Engineer: The target is tyrosine decarboxylase from Mesangiospermae, possibly a single domain of it: MWLVLRCYGIQGLRDHIRSHVRMAEAFEKMVKADERFKVVTDRKFALVCFRLRSQDKFGGADKQAANRLNRRLLEEVNAATSGPYMSSATVGGMFILRCAIGSTLTEEHHVSDAWKVVQDQATIILRNN

The starting binder is a nanobody: QVQLVESGGGSAQPGGSLRLSCAVSGSNFYILKAGWFRQAPGKQRELVARIGSSGLRTNYADSVKGRFTISRDNGWNTVYLQSNSLKPEDSAVYYCNVKILDLSDFEDYEYWGQGTQVTVSS

The two are predicted to dock like this:
Amino acid sequence: MWLVLRCYGIQGLRDHIRSHVRMAEAFEKMVKADERFKVVTDRKFALVCFRLRSQDKFGGADKQAANRLNRRLLEEVNAATSGPYMSSATVGGMFILRCAIGSTLTEEHHVSDAWKVVQDQATIILRNN
Amino acid sequence: QVQLVESGGGSAQPGGSLRLSCAVSGSNFYILKAGWFRQAPGKQRELVARIGSSGLRTNYADSVKGRFTISRDNGWNTVYLQSNSLKPEDSAVYYCNVKILDLSDFEDYEYWGQGTQVTVSS
């Protein structure tokens, strides 16, 4: 009895973690499918790190402009009523967005809804740039 | 669970236009990318145009660049190919291809349409 309860509890925790990892894999696939974005590092557990690509139309990367766009994107997404609450980091001079999947948002439509908000804000920001 | 319905094919004169449509229907999916391919008799299927999930980034085969325009309507999950300045060498069966993320199992799947014939008289 005791061993069965411990095994069930451990398996239950493992299943919970696997669900969040698969939701993060789905989010990462959505990010990769939008050509405006780049996944910056390999996904680790339920964390996806990504950014808007640099707009280097003239062969030179303007890192400061790209960082300003990504900072603005984070601000607008985090201010949106239904948007995900993301954090940031600076890696090699690049401002990146960090989305940690696995909050109380455990259903599949929450992941796609969150990504939709990110995409919509990016469209607005890039249109006005 | 996902179905593709292609339409808009048919006959045209050289210099004419056709608009191909590919309606993607089903539940709990997200379109990762979509494209149009074509296959003439005795030839391999070739990419004509591709569009990303944003609807803003496109890629075209050199043979159709400047004449064909791919677009999508995110509200209806429909992908279009506006084919202008048609030539006899554009005659082929055109296939819609989509890659989707199934939101119920979080796996990706590839779907092909049944094909629609485009014939440009010589």

Where do they meet?

Analyst: On a mostly helical patch. Numbering each chain sequentially, without an antibody scheme, binder Tyr30 in CDR1 lies against target Met30 and Trp115. CDR2 meets target Ala33 and the loop from Asp34 to Arg36, while CDR3 covers target Arg22, Ala26, Lys29 and Ser112. All structures and outcomes here are computed, with no experimental measurement behind them.

Engineer: Could Phe106→Arg give the binder a tighter hold?

Analyst: No, the predicted hold is far looser. In CDR3, Phe106 rests against target Arg22, Met23, Ala26 and Glu108. The arginine variant has no reliable pose, so repulsion from target Arg22 is only a possible cause.

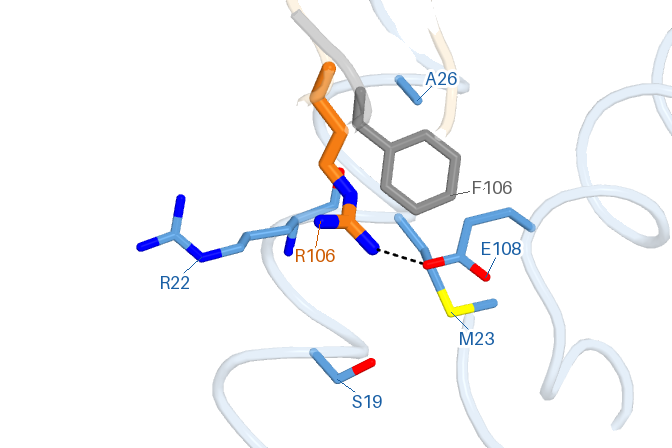
Phe106→Arg, with the old side chain gray, the new one orange and target residues, including Arg22, Met23 and Ala26, blue. In every panel, a dashed line is a polar contact in that particular model; the discussion ignores those that don't recur across predictions.

Engineer: How does Leu101→Trp stack up against the incumbent, our best design so far?

Analyst: Far behind it in predicted binding. Leu101 in CDR3 sits on target Ala26 and Met30. The tryptophan variant cannot be placed with confidence; its large ring may not fit against the helix.

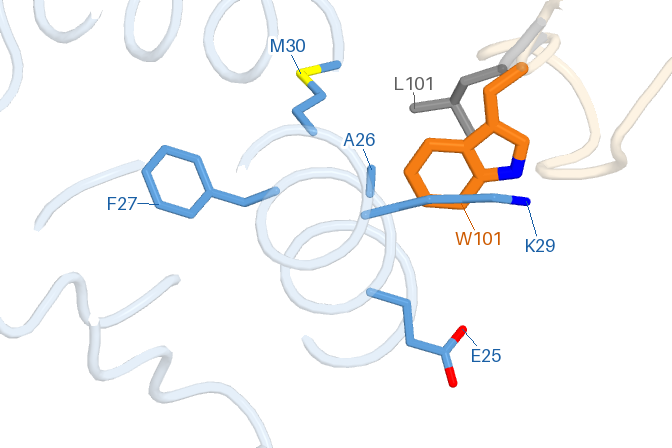
Leu101→Trp beside target Ala26, Lys29 and Met30.

Engineer: Rank Arg57→Tyr against the incumbent: which binds more strongly?

Analyst: Neither; they look equivalent in the predictions. Both side chains lean on target Glu35 from CDR2, suggesting that the positive charge contributes little. The starting design stays.

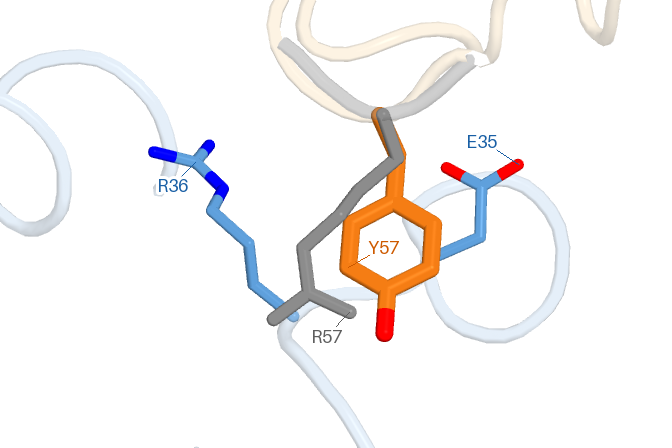
Arg57→Tyr beside target Glu35 and Arg36.

Engineer: Any binding benefit from Tyr30→Phe?

Analyst: Yes, a predicted benefit, and it becomes the incumbent. Hydrogen bonds to target Trp115 and Gln119 disappear, but the ring stays on target Met30 and Trp115 and adds Lys116. A partly buried hydroxyl must repay the cost of shedding water, and this one perhaps does not.

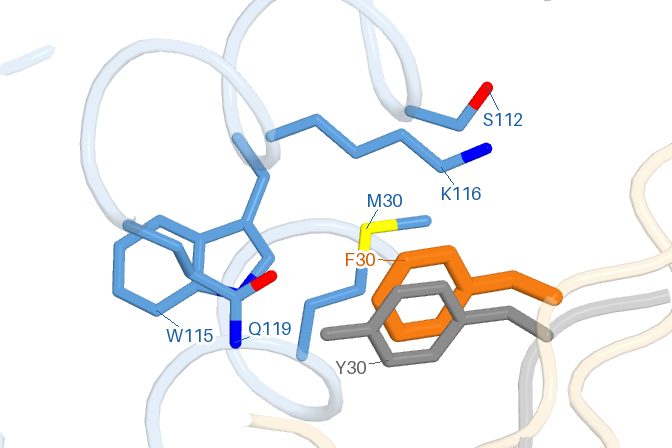
Tyr30→Phe among target Met30, Trp115, Lys116 and Gln119.

Engineer: How would Asp108→Tyr change the interaction?

Analyst: It is expected to weaken it. This CDR3 residue trades a salt bridge with target Lys29 for simple packing. Binder Phe30 and Leu101 gain contacts, but CDR2 loses contacts with target Ala33 and Glu35. The lost charge pairing and the CDR2 changes may both contribute.

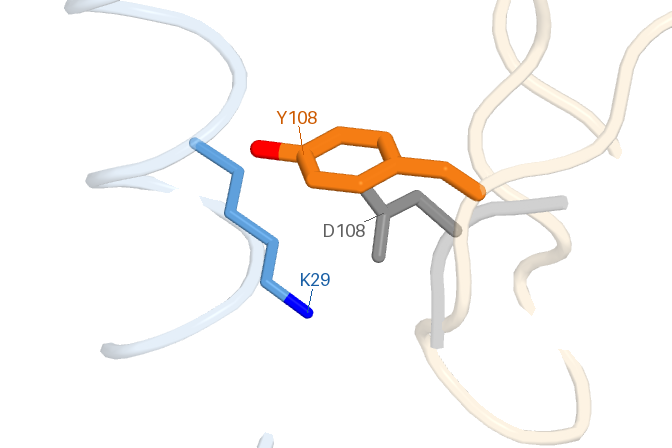
Asp108→Tyr next to target Lys29.

Engineer: Could Phe106→Leu tighten the hold?

Analyst: No, the modelled hold stays similar. Leucine keeps contact with target Arg22 and Ala26 and the backbone hydrogen bond to Lys29, while giving up Met23 and Glu108. The aromatic ring seems dispensable, though the incumbent is unchanged.

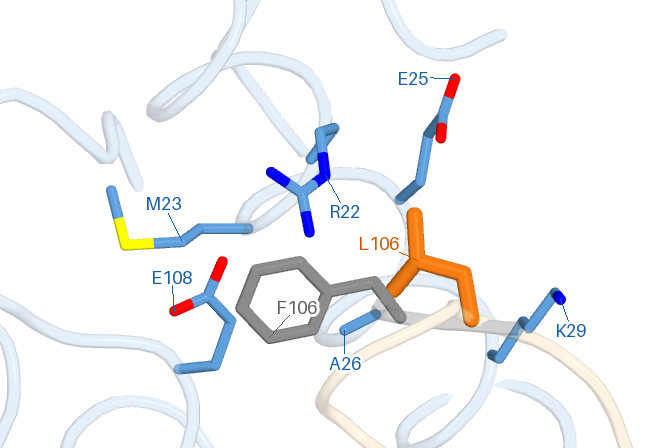
Phe106→Leu near target Arg22, Met23, Ala26 and Lys29.

Engineer: How does Arg57→Asp compare with the incumbent?

Analyst: It comes out ahead in predicted binding and is carried forward. Aspartate still touches target Glu35, putting like charges close together, which is normally unfavorable. Binder Ser54 gains a hydrogen bond to that glutamate and may compensate, but the contacts do not fully explain the gain.

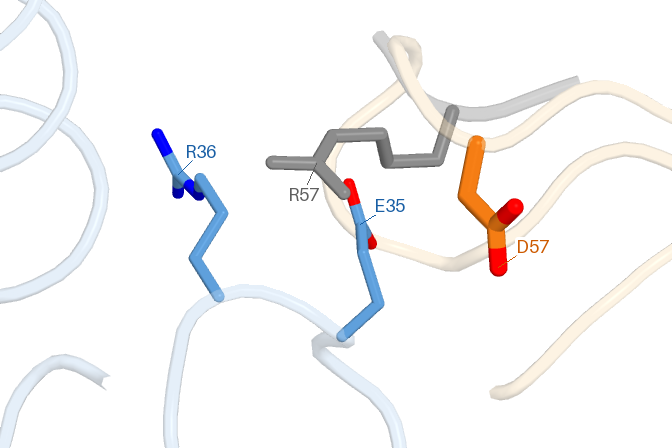
Arg57→Asp alongside target Glu35 and Arg36.

Engineer: Which binds more strongly, Ser53→Leu or the incumbent?

Analyst: The incumbent, by a wide predicted margin. Ser53 in CDR2 hydrogen-bonds to target Gln119 and the backbone of Ala33. Leucine yields no trustworthy pose, plausibly because it lacks the hydroxyl and needs more room.

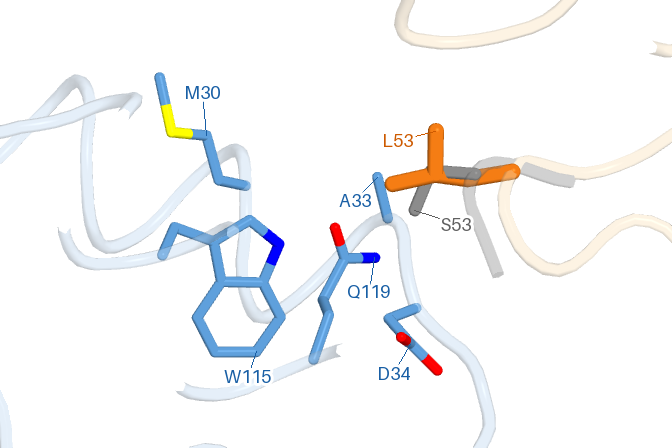
Ser53→Leu near target Ala33, Asp34 and Gln119.

Engineer: Does Ser54→Trp bring any benefit?

Analyst: None; it is a large predicted liability. The hydrogen bond to target Glu35 gives way to packing against Asp34 and Arg36. Binder Leu32 and Leu56 gain contacts, but Ser53 loses its hydrogen bond to target Gln119, and binder Phe106 its backbone bond to target Lys29. The bulk may shift the whole nanobody.

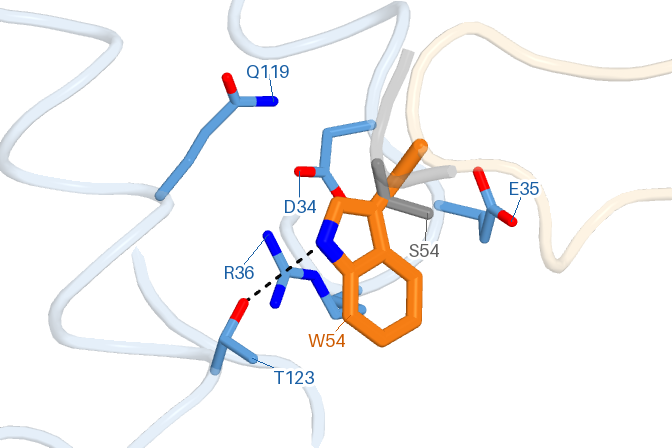
Ser54→Trp beside target Asp34, Glu35 and Arg36.

Engineer: What would Leu103→His do to the interaction?

Analyst: Weaken it, according to the prediction. Leu103 in CDR3 touches target Ser112. Histidine keeps that contact and adds a hydrogen bond, while binder Phe30 and Leu32 gain packing. The contacts do not explain the loss, though burying a polar ring could be costly.

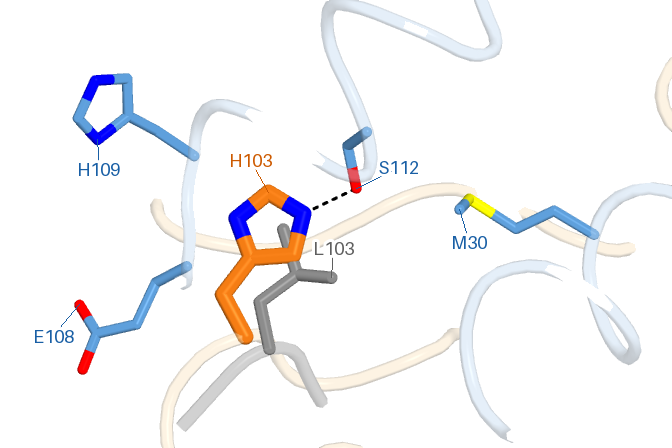
Leu103→His near target Met30, Glu108 and Ser112.

Engineer: Could Phe106→Val make the hold tighter?

Analyst: Yes, a tighter hold is predicted, and the replacement is kept. Valine gives up target Met23 and Glu108, retains Arg22, Ala26 and the backbone bond to Lys29, and adds packing against Glu25 and Lys29. Since leucine only draws level, valine's compact, branched shape may be what suits this helix face.

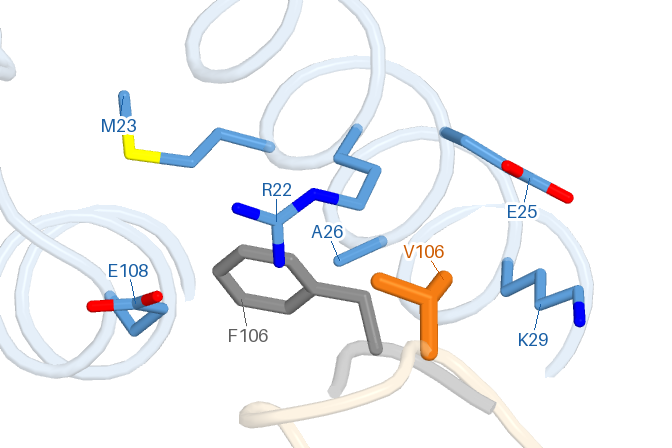
Phe106→Val against target Arg22, Glu25, Ala26 and Lys29.

Engineer: Where does Leu103→Arg stand against this incumbent?

Analyst: Far behind in computed binding. The leucine now only grazes target Ala26, Met30, Glu108 and Ser112. Arginine contacts target Met30 and hydrogen-bonds to His110, while binder Val106 loses its packing against target Lys29. A long, charged side chain may unsettle CDR3.

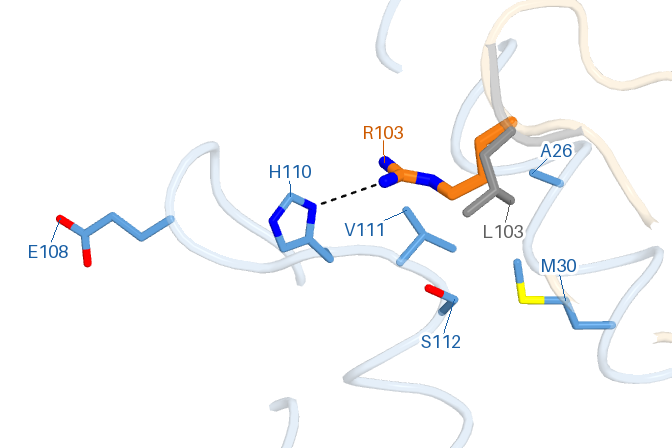
Leu103→Arg near target Met30, His110 and Ser112.

Engineer: Between Leu103→Asn and the incumbent, which is stronger?

Analyst: The incumbent is predicted to bind more strongly. Asparagine exchanges leucine's light contacts for a hydrogen bond to target Ser112. Histidine, arginine and asparagine all add a hydrogen bond yet lose, suggesting that this spot prefers a nonpolar side chain.

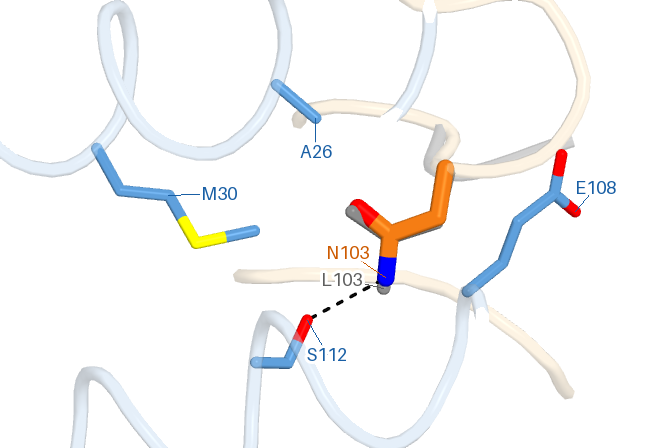
Leu103→Asn near target Ala26, Met30, Glu108 and Ser112.

Engineer: Any gain in binding from Phe30→Ile?

Analyst: None; it is a predicted liability. Isoleucine touches target Ser112 in place of Met30, Trp115 and Lys116. Being hydrophobic is apparently not enough, and the ring's reach and flat face probably matter.

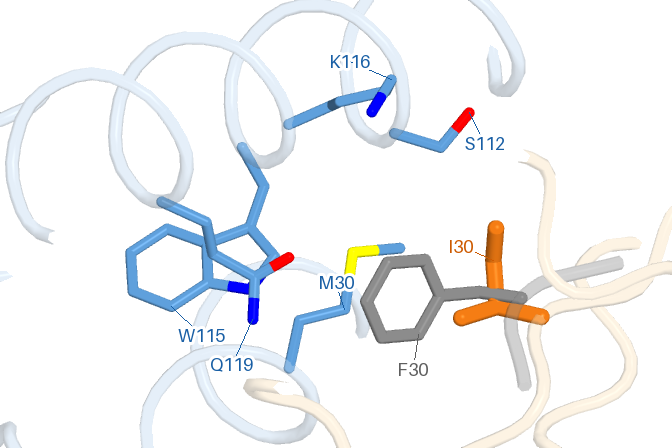
Phe30→Ile among target Met30, Ser112, Trp115 and Lys116.

Engineer: How would Leu56→Phe affect the interaction?

Analyst: It likely would not change the predicted binding, so leucine stays. Leu56 in CDR2 just brushes target Arg36 and Thr123. Phenylalanine meets both more fully, but this may be an edge of the site where extra packing earns little.

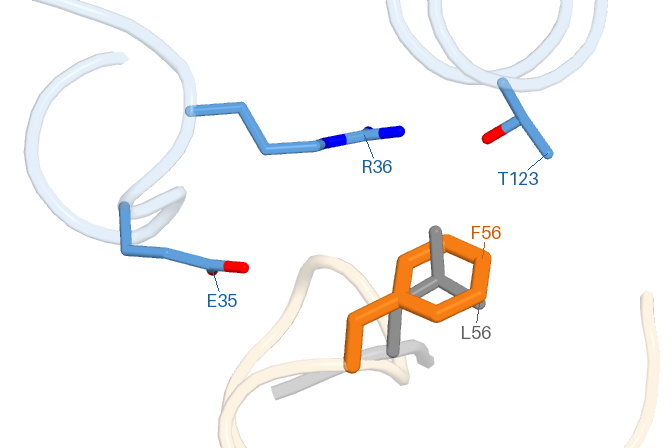
Leu56→Phe beside target Arg36 and Thr123.

Engineer: Which design is best overall?

Analyst: The one carrying Tyr30→Phe, Arg57→Asp and Phe106→Val. Its predicted binding is far better than the starting design's, and its interface is modelled with confidence: QVQLVESGGGSAQPGGSLRLSCAVSGSNFFILKAGWFRQAPGKQRELVARIGSSGLDTNYADSVKGRFTISRDNGWNTVYLQSNSLKPEDSAVYYCNVKILDLSDVEDYEYWGQGTQVTVSS

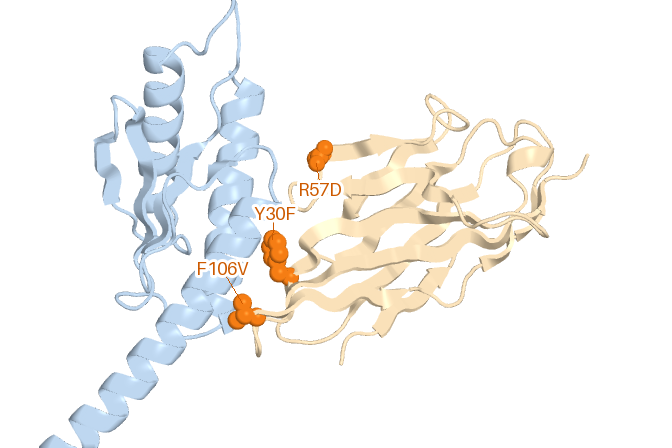
The final complex, with the target pale blue, the binder pale orange and the side chains that differ from the start as orange spheres.

Engineer: What does this target want from a binder?

Analyst: The predictions favor well-fitted nonpolar side chains on its helices: binder Phe30 against target Met30, Trp115 and Lys116, and binder Leu101 and Val106 around target Ala26 and Lys29. Binder Leu103 is worth keeping despite its light touch, and aspartate beats tyrosine at binder position 108.

In CDR2, they favor small polar residues: Ser53, which hydrogen-bonds to target Ala33 and Gln119, and binder Ser54 and Asp57 by the target loop, although aspartate's advantage is not well explained. Binder position 56 accepts leucine or phenylalanine.

On the binder, they disfavor tryptophan at 54 or 101, leucine at 53, isoleucine at 30, arginine at 106 and polar side chains at 103. Extra bulk or an added hydrogen bond does not by itself improve predicted binding.